# Mutating an antibody Fv against LYR motif-containing protein 2

The starting design is an antibody Fv that sits against the helices of LYR motif-containing protein 2 from Neoptera.

Target: MSSKIPKNAMSLKQFMVHQEVLKLYRNFFRSLREVESPSDRQQLQKWVQADFRKYKHETDEVTIRNLIVNGERALKELRQSLALSRS

Starting design: VH: QVQLVQSGAEVKKPGASVKVSCKASGYELAEGYANWVRQAPRQGLEWMGMILPKFRLARYAQKFKDRVTMTRDTSTSTVYMELSSLRSEDTAVYYCARDESFFMPVEFEYWGQGTLVTVSS VL: DIVMTQTPLSLSVTPGQPASISCRSSESVITDYGTSYLYWYLHKPGQPPQLLIYLMSNLHSGVPDRFSGSGSGTDFTLKISRVEAEDVGVYYCMQNKKTPPTFGGGTKVEIK

Co-folded model of the target and the binder:
């Protein structure tokens, strides 16, 4: 065992939740690549970035988990709306 | 403070159309979905559809799909719901409901005052 | 569509006493984190509906902490620890895991 006491051991749940936020962010951007209009794609990307930036300093685990849950639903809605606009 | 102000009550005959407006103040229209929900007399709340105003992305409840259109005017921070081929059972109070942000963990956060639409012969 | 069933249809409560409202969904509305896509609204006389609880158990901003929500993915409860005069109205649950979002039939709360 290292002589250094790992501070992240007490915040492991917070670290894992942060990784889930980053994964959600990447998944939004991946889905937005499917937007055919470059102008609309850029505006949606800016909007998503602004919303993530608004909450990026949030540290309360319950609040962050609620944001992730709502973000996952929002991503599902966006994907469904994009699929409908192609058909 | 966020406020949603809807257009006034309307009386319509069967077969007509109605267009209800919902104007937002206190936040930017482009934030989040705008939903339309109605309540018929002695009935519960019924979702009709939603629009993401910034991008004109709309989804409608299957029941209303062929009769409802939701649109927006970003210059006036206003969304619209138009229901065509009206029937007496469409008599209801129509509400708009909006969220402040796309990611906020709330649904139907702010509601308009409601618009009574009466359909009678 | 997911059917939401509320009980009771109405409730008469002495001021300061607790109240409990039940909501059941026809299929699970659970999230990956153990909460649920379940929302509570209050429709006061002469006012538009207002959000009370989001994602099963979280109080919306400005809602008094005498309100609480709990549940298990298909069975949900709204509790008011001490009913006050301003709590009169019709309470609705709503799910938004699946489109269309659907509401319960409502529970009217009155003061004795």
């Amino acid at each position: 065992m290292s002589s250094k006491i790992p501070k992240n051991a007490m915040s492991l749940k917070q670290f894992m939740v942060h990784q889930e936020v980053l994964k959600l962010y990447r998944n939004f951007f991946r889905s937005l690549r499917e937007v055919e209009s470059p102008s609309d794609r850029q505006q949606l990307q800016k909007w998503v970035q602004a919303d993530f930036r608004k909450y990026k300093h949030e540290t309360d685990e319950v609040t962050i988990r609620n944001l992730i849950v709502n973000g996952e639903r929002a991503l599902k809605e966006l994907r469904q709306s994009l699929a409908l606009s192609r058909s | 403070q966020v406020q949603l102000v809807q257009s006034g009550a309307e009386v319509k005959k069967p077969g007509a159309s109605v267009k209800v407006s919902c104007k937002a103040s206190g936040y930017e229209l482009a934030e989040g979905y705008a939903n339309w929900v109605r309540q018929a007399p002695r009935q519960g709340l019924e979702w009709m559809g939603m629009i993401l105003p910034k991008f004109r992305l709309a989804r409608y409840a299957q029941k209303f799909k062929d009769r409802v259109t939701m649109t927006r005017d970003t210059s006036t921070s206003t969304v619209y719901m138009e229901l065509s081929s009206l029937r007496s059972e469409d008599t209801a109070v129509y509400y708009c409901a909006r969220d402040e942000s796309f990611f906020m963990p709330v649904e139907f956060e702010y509601w308009g005052q409601g618009t009574l639409v009466t359909v009678s012969s | 569509d997911i059917v939401m069933t509320q009980t009771p249809l109405s409730l008469s409560v002495t001021p300061g006493q607790p109240a409990s409202i039940s909501c059941r969904s026809s299929e699970s509305v659970i999230t990956d984190y153990g909460t649920s896509y379940l929302y509570w609204y209050l429709h006061k006389p002469g006012q538009p509906p207002q959000l009370l609880i989001y994602l099963m158990s979280n109080l919306h901003s400005g809602v008094p902490d005498r309100f609480s929500g709990s549940g298990s993915g298909t069975d949900f409860t709204l509790k008011i620890s001490r009913v006050e005069a301003e709590d009169v109205g019709v309470y609705y649950c709503m799910q938004n895991k699946k489109t269309p979002p659907t509401f319960g039939g409502g529970t009217k709360v009155e003061i004795k």

Numbering is sequential along each chain. Heavy-chain F102 and F103 in CDR-H3 meet a hydrophobic patch around target F28, W47 and V48, while CDR-H2 reaches target L44 and E77. Light-chain CDR-L1 covers target V69, near E20 and E72. All structures and outcomes here are computed, and none is measured.

## Heavy-chain F55->Y

Predicted affinity decreases with heavy-chain F55->Y. The phenylalanine rests against target Q43, L44 and W47, where an added hydroxyl may be hard to accommodate. The mutant cannot be placed reliably, so this remains an inference.

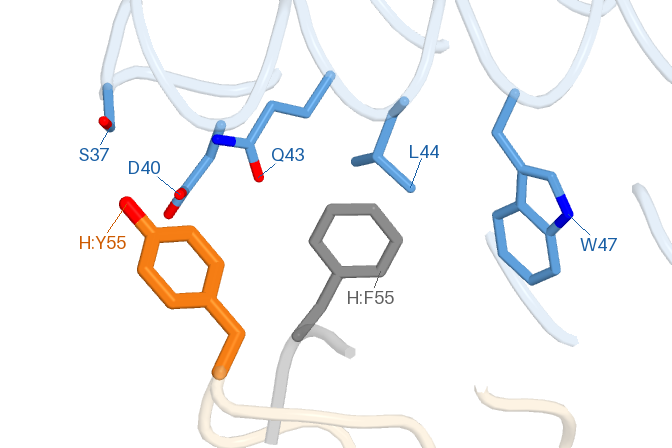
Heavy-chain F55->Y overlaid on the earlier pose, with the old side chain gray, the new one orange and target residues, including Q43, L44 and W47, blue. These views use one predicted model apiece and draw its polar contacts as dashes; the description keeps to bonds found in a majority of the models.

## Heavy-chain F103->N + P105->V

Heavy-chain F103->N + P105->V weakens predicted binding. The original ring contacts target F28, V48 and F52, and the proline lies against target N66 and N70. Asparagine probably suits the hydrophobic patch poorly, but the mutant's pose is uncertain and neither mutation is isolated.

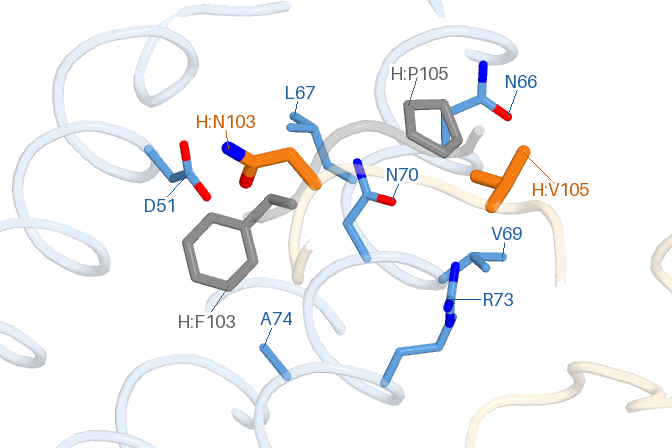
Heavy-chain F103->N + P105->V with target D51, N66 and N70.

## Heavy-chain R59->T

Heavy-chain R59->T is predicted to be damaging. Arginine forms a salt bridge with target E77 and a hydrogen bond with Q80. No dependable pose emerges, but a short, neutral threonine seems unlikely to replace these interactions.

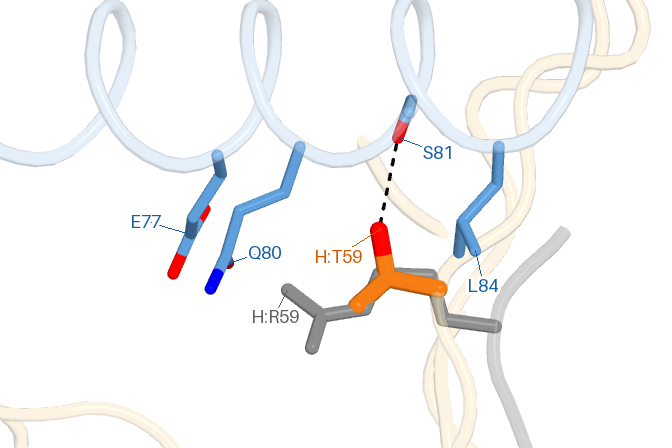
Heavy-chain R59->T with target E77, Q80 and L84.

## Heavy-chain S101->W + F103->Y

Predicted binding is weaker for heavy-chain S101->W + F103->Y. Tryptophan replaces a serine that hydrogen-bonds to target D51, and tyrosine brings a hydroxyl toward the hydrophobic patch. Either crowding or buried polarity could be responsible, and the modelled complex is too uncertain to say.

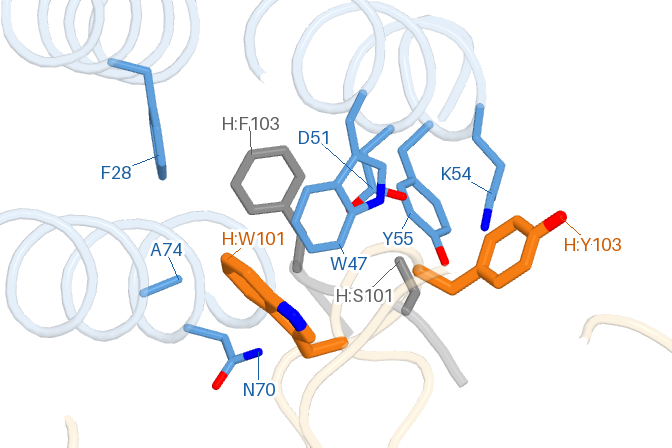
Heavy-chain S101->W + F103->Y overlaid on the earlier pose, with target F28, W47 and D51.

## Heavy-chain R59->E + light-chain Y33->N

Combining heavy-chain R59->E + light-chain Y33->N lowers predicted affinity. Glutamate may repel target E77, while asparagine removes a tyrosine that hydrogen-bonds to target E20 and covers R65, I68 and V69. Without a trustworthy pose, both explanations are tentative.

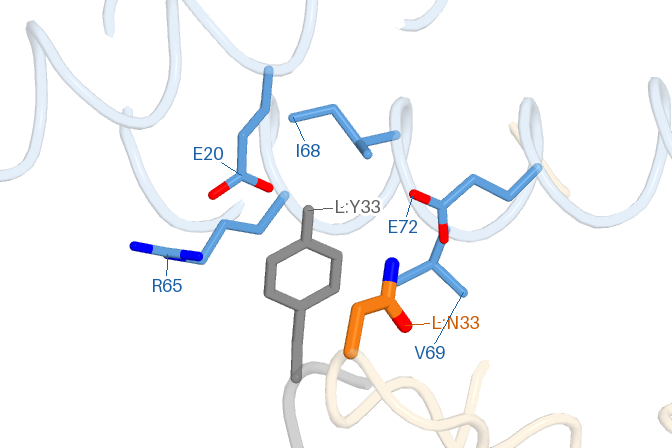
Light-chain Y33->N overlaid on the earlier pose, with target E20, R65, I68 and V69.

## Light-chain D32->R

Predicted affinity increases greatly with light-chain D32->R. The aspartate sits close to target E72, another negative charge. Arginine instead forms salt bridges with target E20 and E72 and leans on V69, apparently turning repulsion into attraction. This mutant replaces the starting design as the parent sequence.

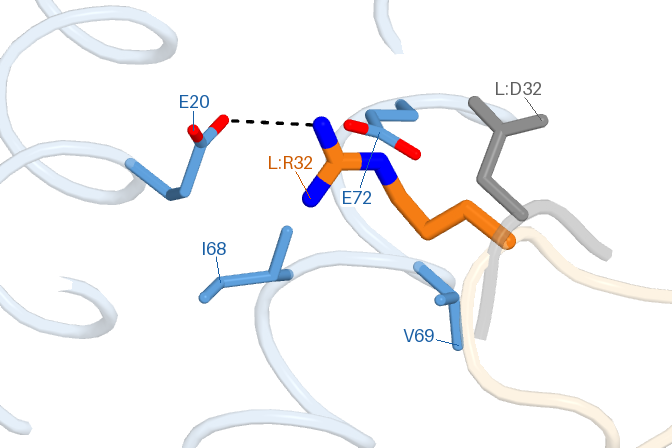
Light-chain D32->R with target E20, V69 and E72.

## Heavy-chain V106->F

Heavy-chain V106->F is predicted to be tolerated, with essentially no change. Valine has no persistent target contact, whereas phenylalanine reaches target R73 and E77. The added contact brings no clear benefit, and the parent sequence stays.

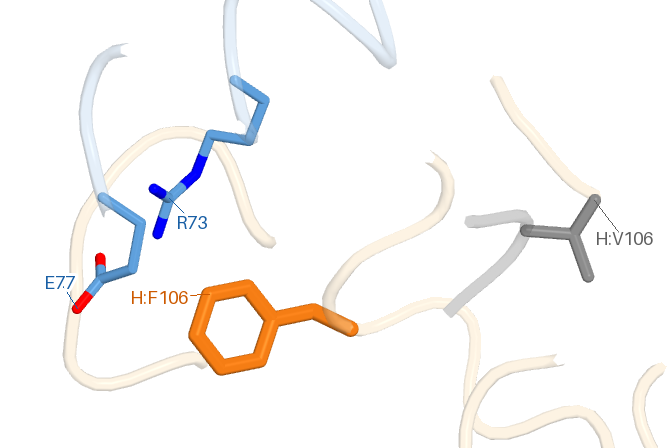
Heavy-chain V106->F with target R73 and E77, the old binder overlaid on the new pose.

## Light-chain K97->Y

With light-chain K97->Y, predicted binding is weaker. Lysine only grazes target R73 and K76, and tyrosine only R73, so local contacts explain little. Elsewhere, CDR-L1 loses contacts with target I68 and V69, which may outweigh the hydrogen bonds gained.

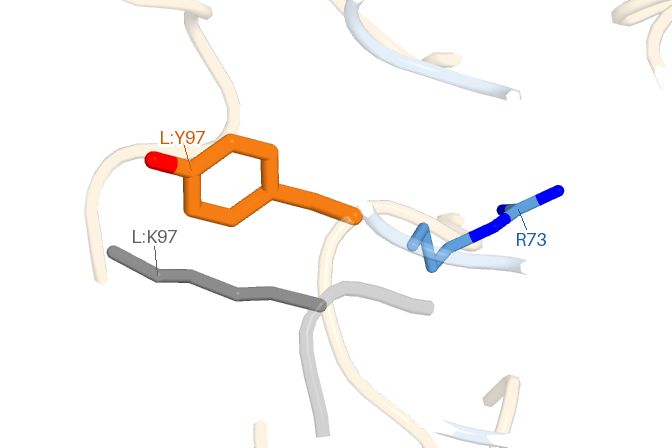
Light-chain K97->Y with target R73.

## Heavy-chain M104->I + light-chain K97->L

Predicted affinity falls sharply for heavy-chain M104->I + light-chain K97->L. Methionine rests on target Y55, which the branched isoleucine scarcely reaches, and leucine merely brushes target R73. The backbone hydrogen bond from heavy-chain F103 to target D51 also disappears. Either mutation could be responsible.

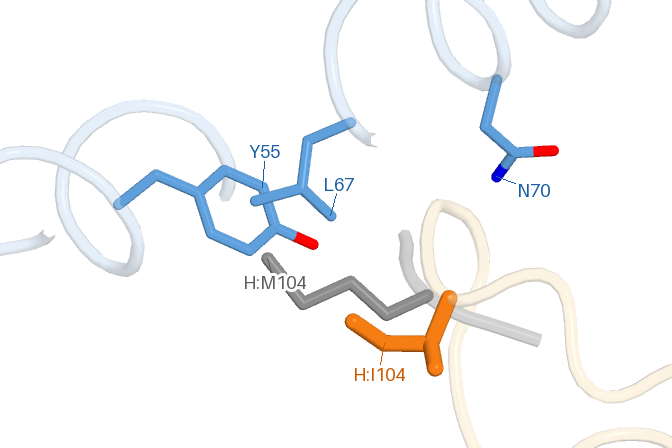
Heavy-chain M104->I with target Y55, L67 and N70, the old binder overlaid on the new pose.

## Heavy-chain K54->I + V106->F

Predicted binding is stronger for heavy-chain K54->I + V106->F. Lysine contacts only target Q43, while isoleucine also engages the hydrophobic L44 and W47. Phenylalanine again meets target R73 and E77.

Because heavy-chain V106->F alone is neutral, the gain probably comes from the isoleucine's nonpolar packing, although the two may cooperate. Both mutations join light-chain D32->R in the parent sequence.

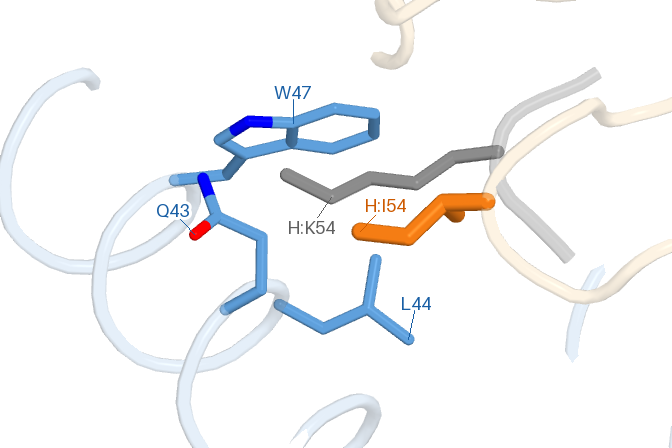
Heavy-chain K54->I with target Q43, L44 and W47.

## Heavy-chain M50->K + F106->Y

Heavy-chain M50->K + F106->Y decreases predicted affinity. Both outgoing residues lie against target E77, to which lysine now forms a salt bridge and tyrosine a hydrogen bond. These bonds may not repay the cost of stripping water from polar groups, and the ring's packing against target R73 is lost.

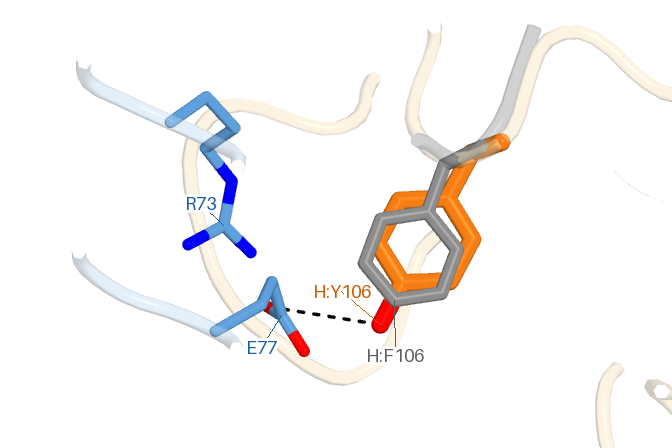
Heavy-chain F106->Y with target R73 and E77.

## Heavy-chain F103->N + light-chain T31->W

Heavy-chain F103->N + light-chain T31->W is predicted to be highly damaging. Asparagine makes backbone hydrogen bonds with target D51 and G71 but gives up F28, W47 and V48. Tryptophan extends the threonine's contact with target V69 to I68 and E72, while light-chain Y33 loses its hold on I68 and V69. Lost hydrophobic packing at either site could explain the result.

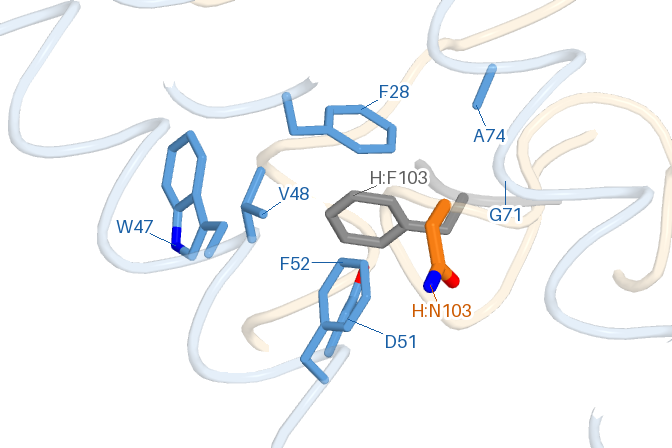
Heavy-chain F103->N with target F28, W47, V48, D51 and G71.

## Heavy-chain E31->D + P105->G

Predicted affinity is about unchanged by heavy-chain E31->D + P105->G. Aspartate keeps the glutamate's contact with target W47, while glycine loses the proline's contacts with target R73 and A74. Gains elsewhere, such as heavy-chain L57 against target L84, may compensate. Neither mutation is carried forward.

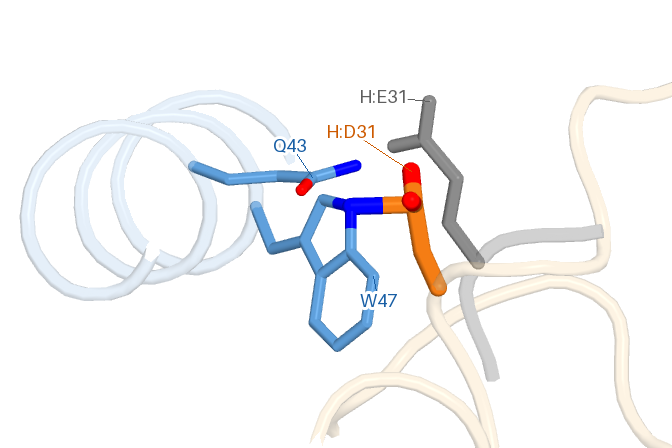
Heavy-chain E31->D with target Q43 and W47.

## Light-chain T35->V

Light-chain T35->V makes predicted binding much weaker. Threonine has no lasting target contact in the parent sequence, and valine gains one with target N66. However, heavy-chain contacts with target W47 and E77 are lost, suggesting that the whole Fv shifts.

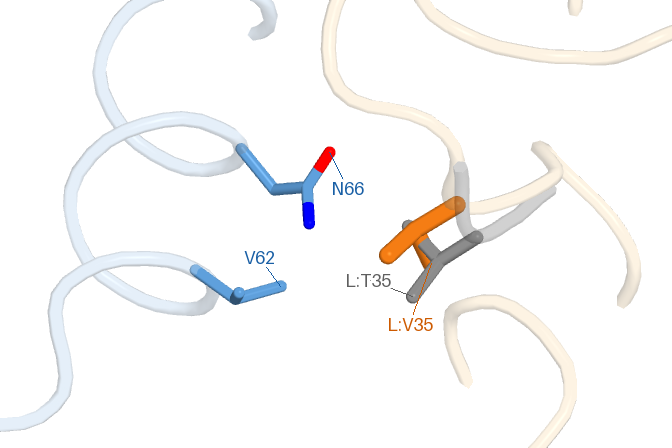
Light-chain T35->V with target V62 and N66, the old binder overlaid on the new pose.

## Light-chain K97->F

A large decrease in predicted affinity follows light-chain K97->F. A backbone hydrogen bond to target R73 gives way to a glancing contact. That bond cannot be the whole explanation, since tyrosine is also unfavorable in an earlier parent sequence lacking it. Lysine may support the interface indirectly.

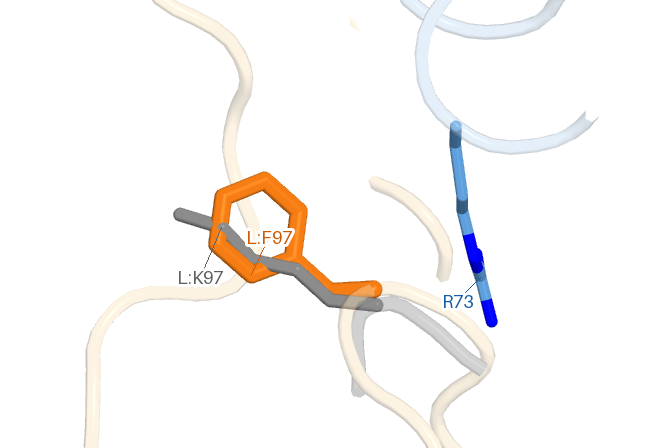
Light-chain K97->F with target R73, the old binder overlaid on the new pose.

## Light-chain T31->M

Predicted binding is far weaker with light-chain T31->M. Threonine sits against target V69, whereas the longer methionine only skims target N66 and N70. Heavy-chain M50 also loses target E77, so a compact residue here may help seat both chains.

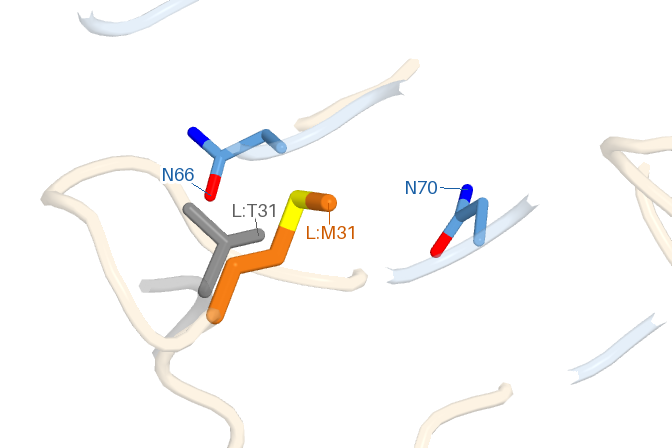
Light-chain T31->M with target N66 and N70, the old binder overlaid on the new pose.

## Light-chain D32->R + heavy-chain K54->I + V106->F

The best design carries these three mutations. Its predicted binding is far stronger than that of the starting design, and its interface is modelled with moderate confidence.

Final design: VH: QVQLVQSGAEVKKPGASVKVSCKASGYELAEGYANWVRQAPRQGLEWMGMILPIFRLARYAQKFKDRVTMTRDTSTSTVYMELSSLRSEDTAVYYCARDESFFMPFEFEYWGQGTLVTVSS VL: DIVMTQTPLSLSVTPGQPASISCRSSESVITRYGTSYLYWYLHKPGQPPQLLIYLMSNLHSGVPDRFSGSGSGTDFTLKISRVEAEDVGVYYCMQNKKTPPTFGGGTKVEIK

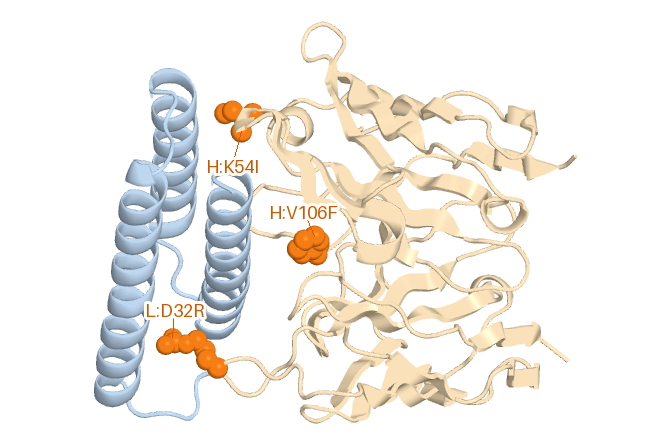
The final complex, with the target pale blue, the binder pale orange and side chains that differ from the start as orange spheres.

## What the predictions favor

The predictions favor positive charge facing the target's glutamates: light-chain R32 beside E20 and E72, and heavy-chain R59 beside E77. They also favor nonpolar side chains across target F28, L44, W47 and V48, supplied by heavy-chain I54, F55, F102 and F103. Around target V69, the preferred arrangement keeps a compact light-chain T31 and an aromatic light-chain Y33. Support for heavy-chain F103 and light-chain Y33 comes from paired mutations, and for heavy-chain F102 from contacts alone.

The predictions discourage an acid at light-chain position 32, polar groups in the hydrophobic patch, and hydrophobic replacements for light-chain T35 or K97, even though these two make little direct contact. Heavy-chain positions 31, 105 and 106 appear more permissive. A new local contact is no guarantee of stronger predicted binding, especially when established contacts loosen elsewhere.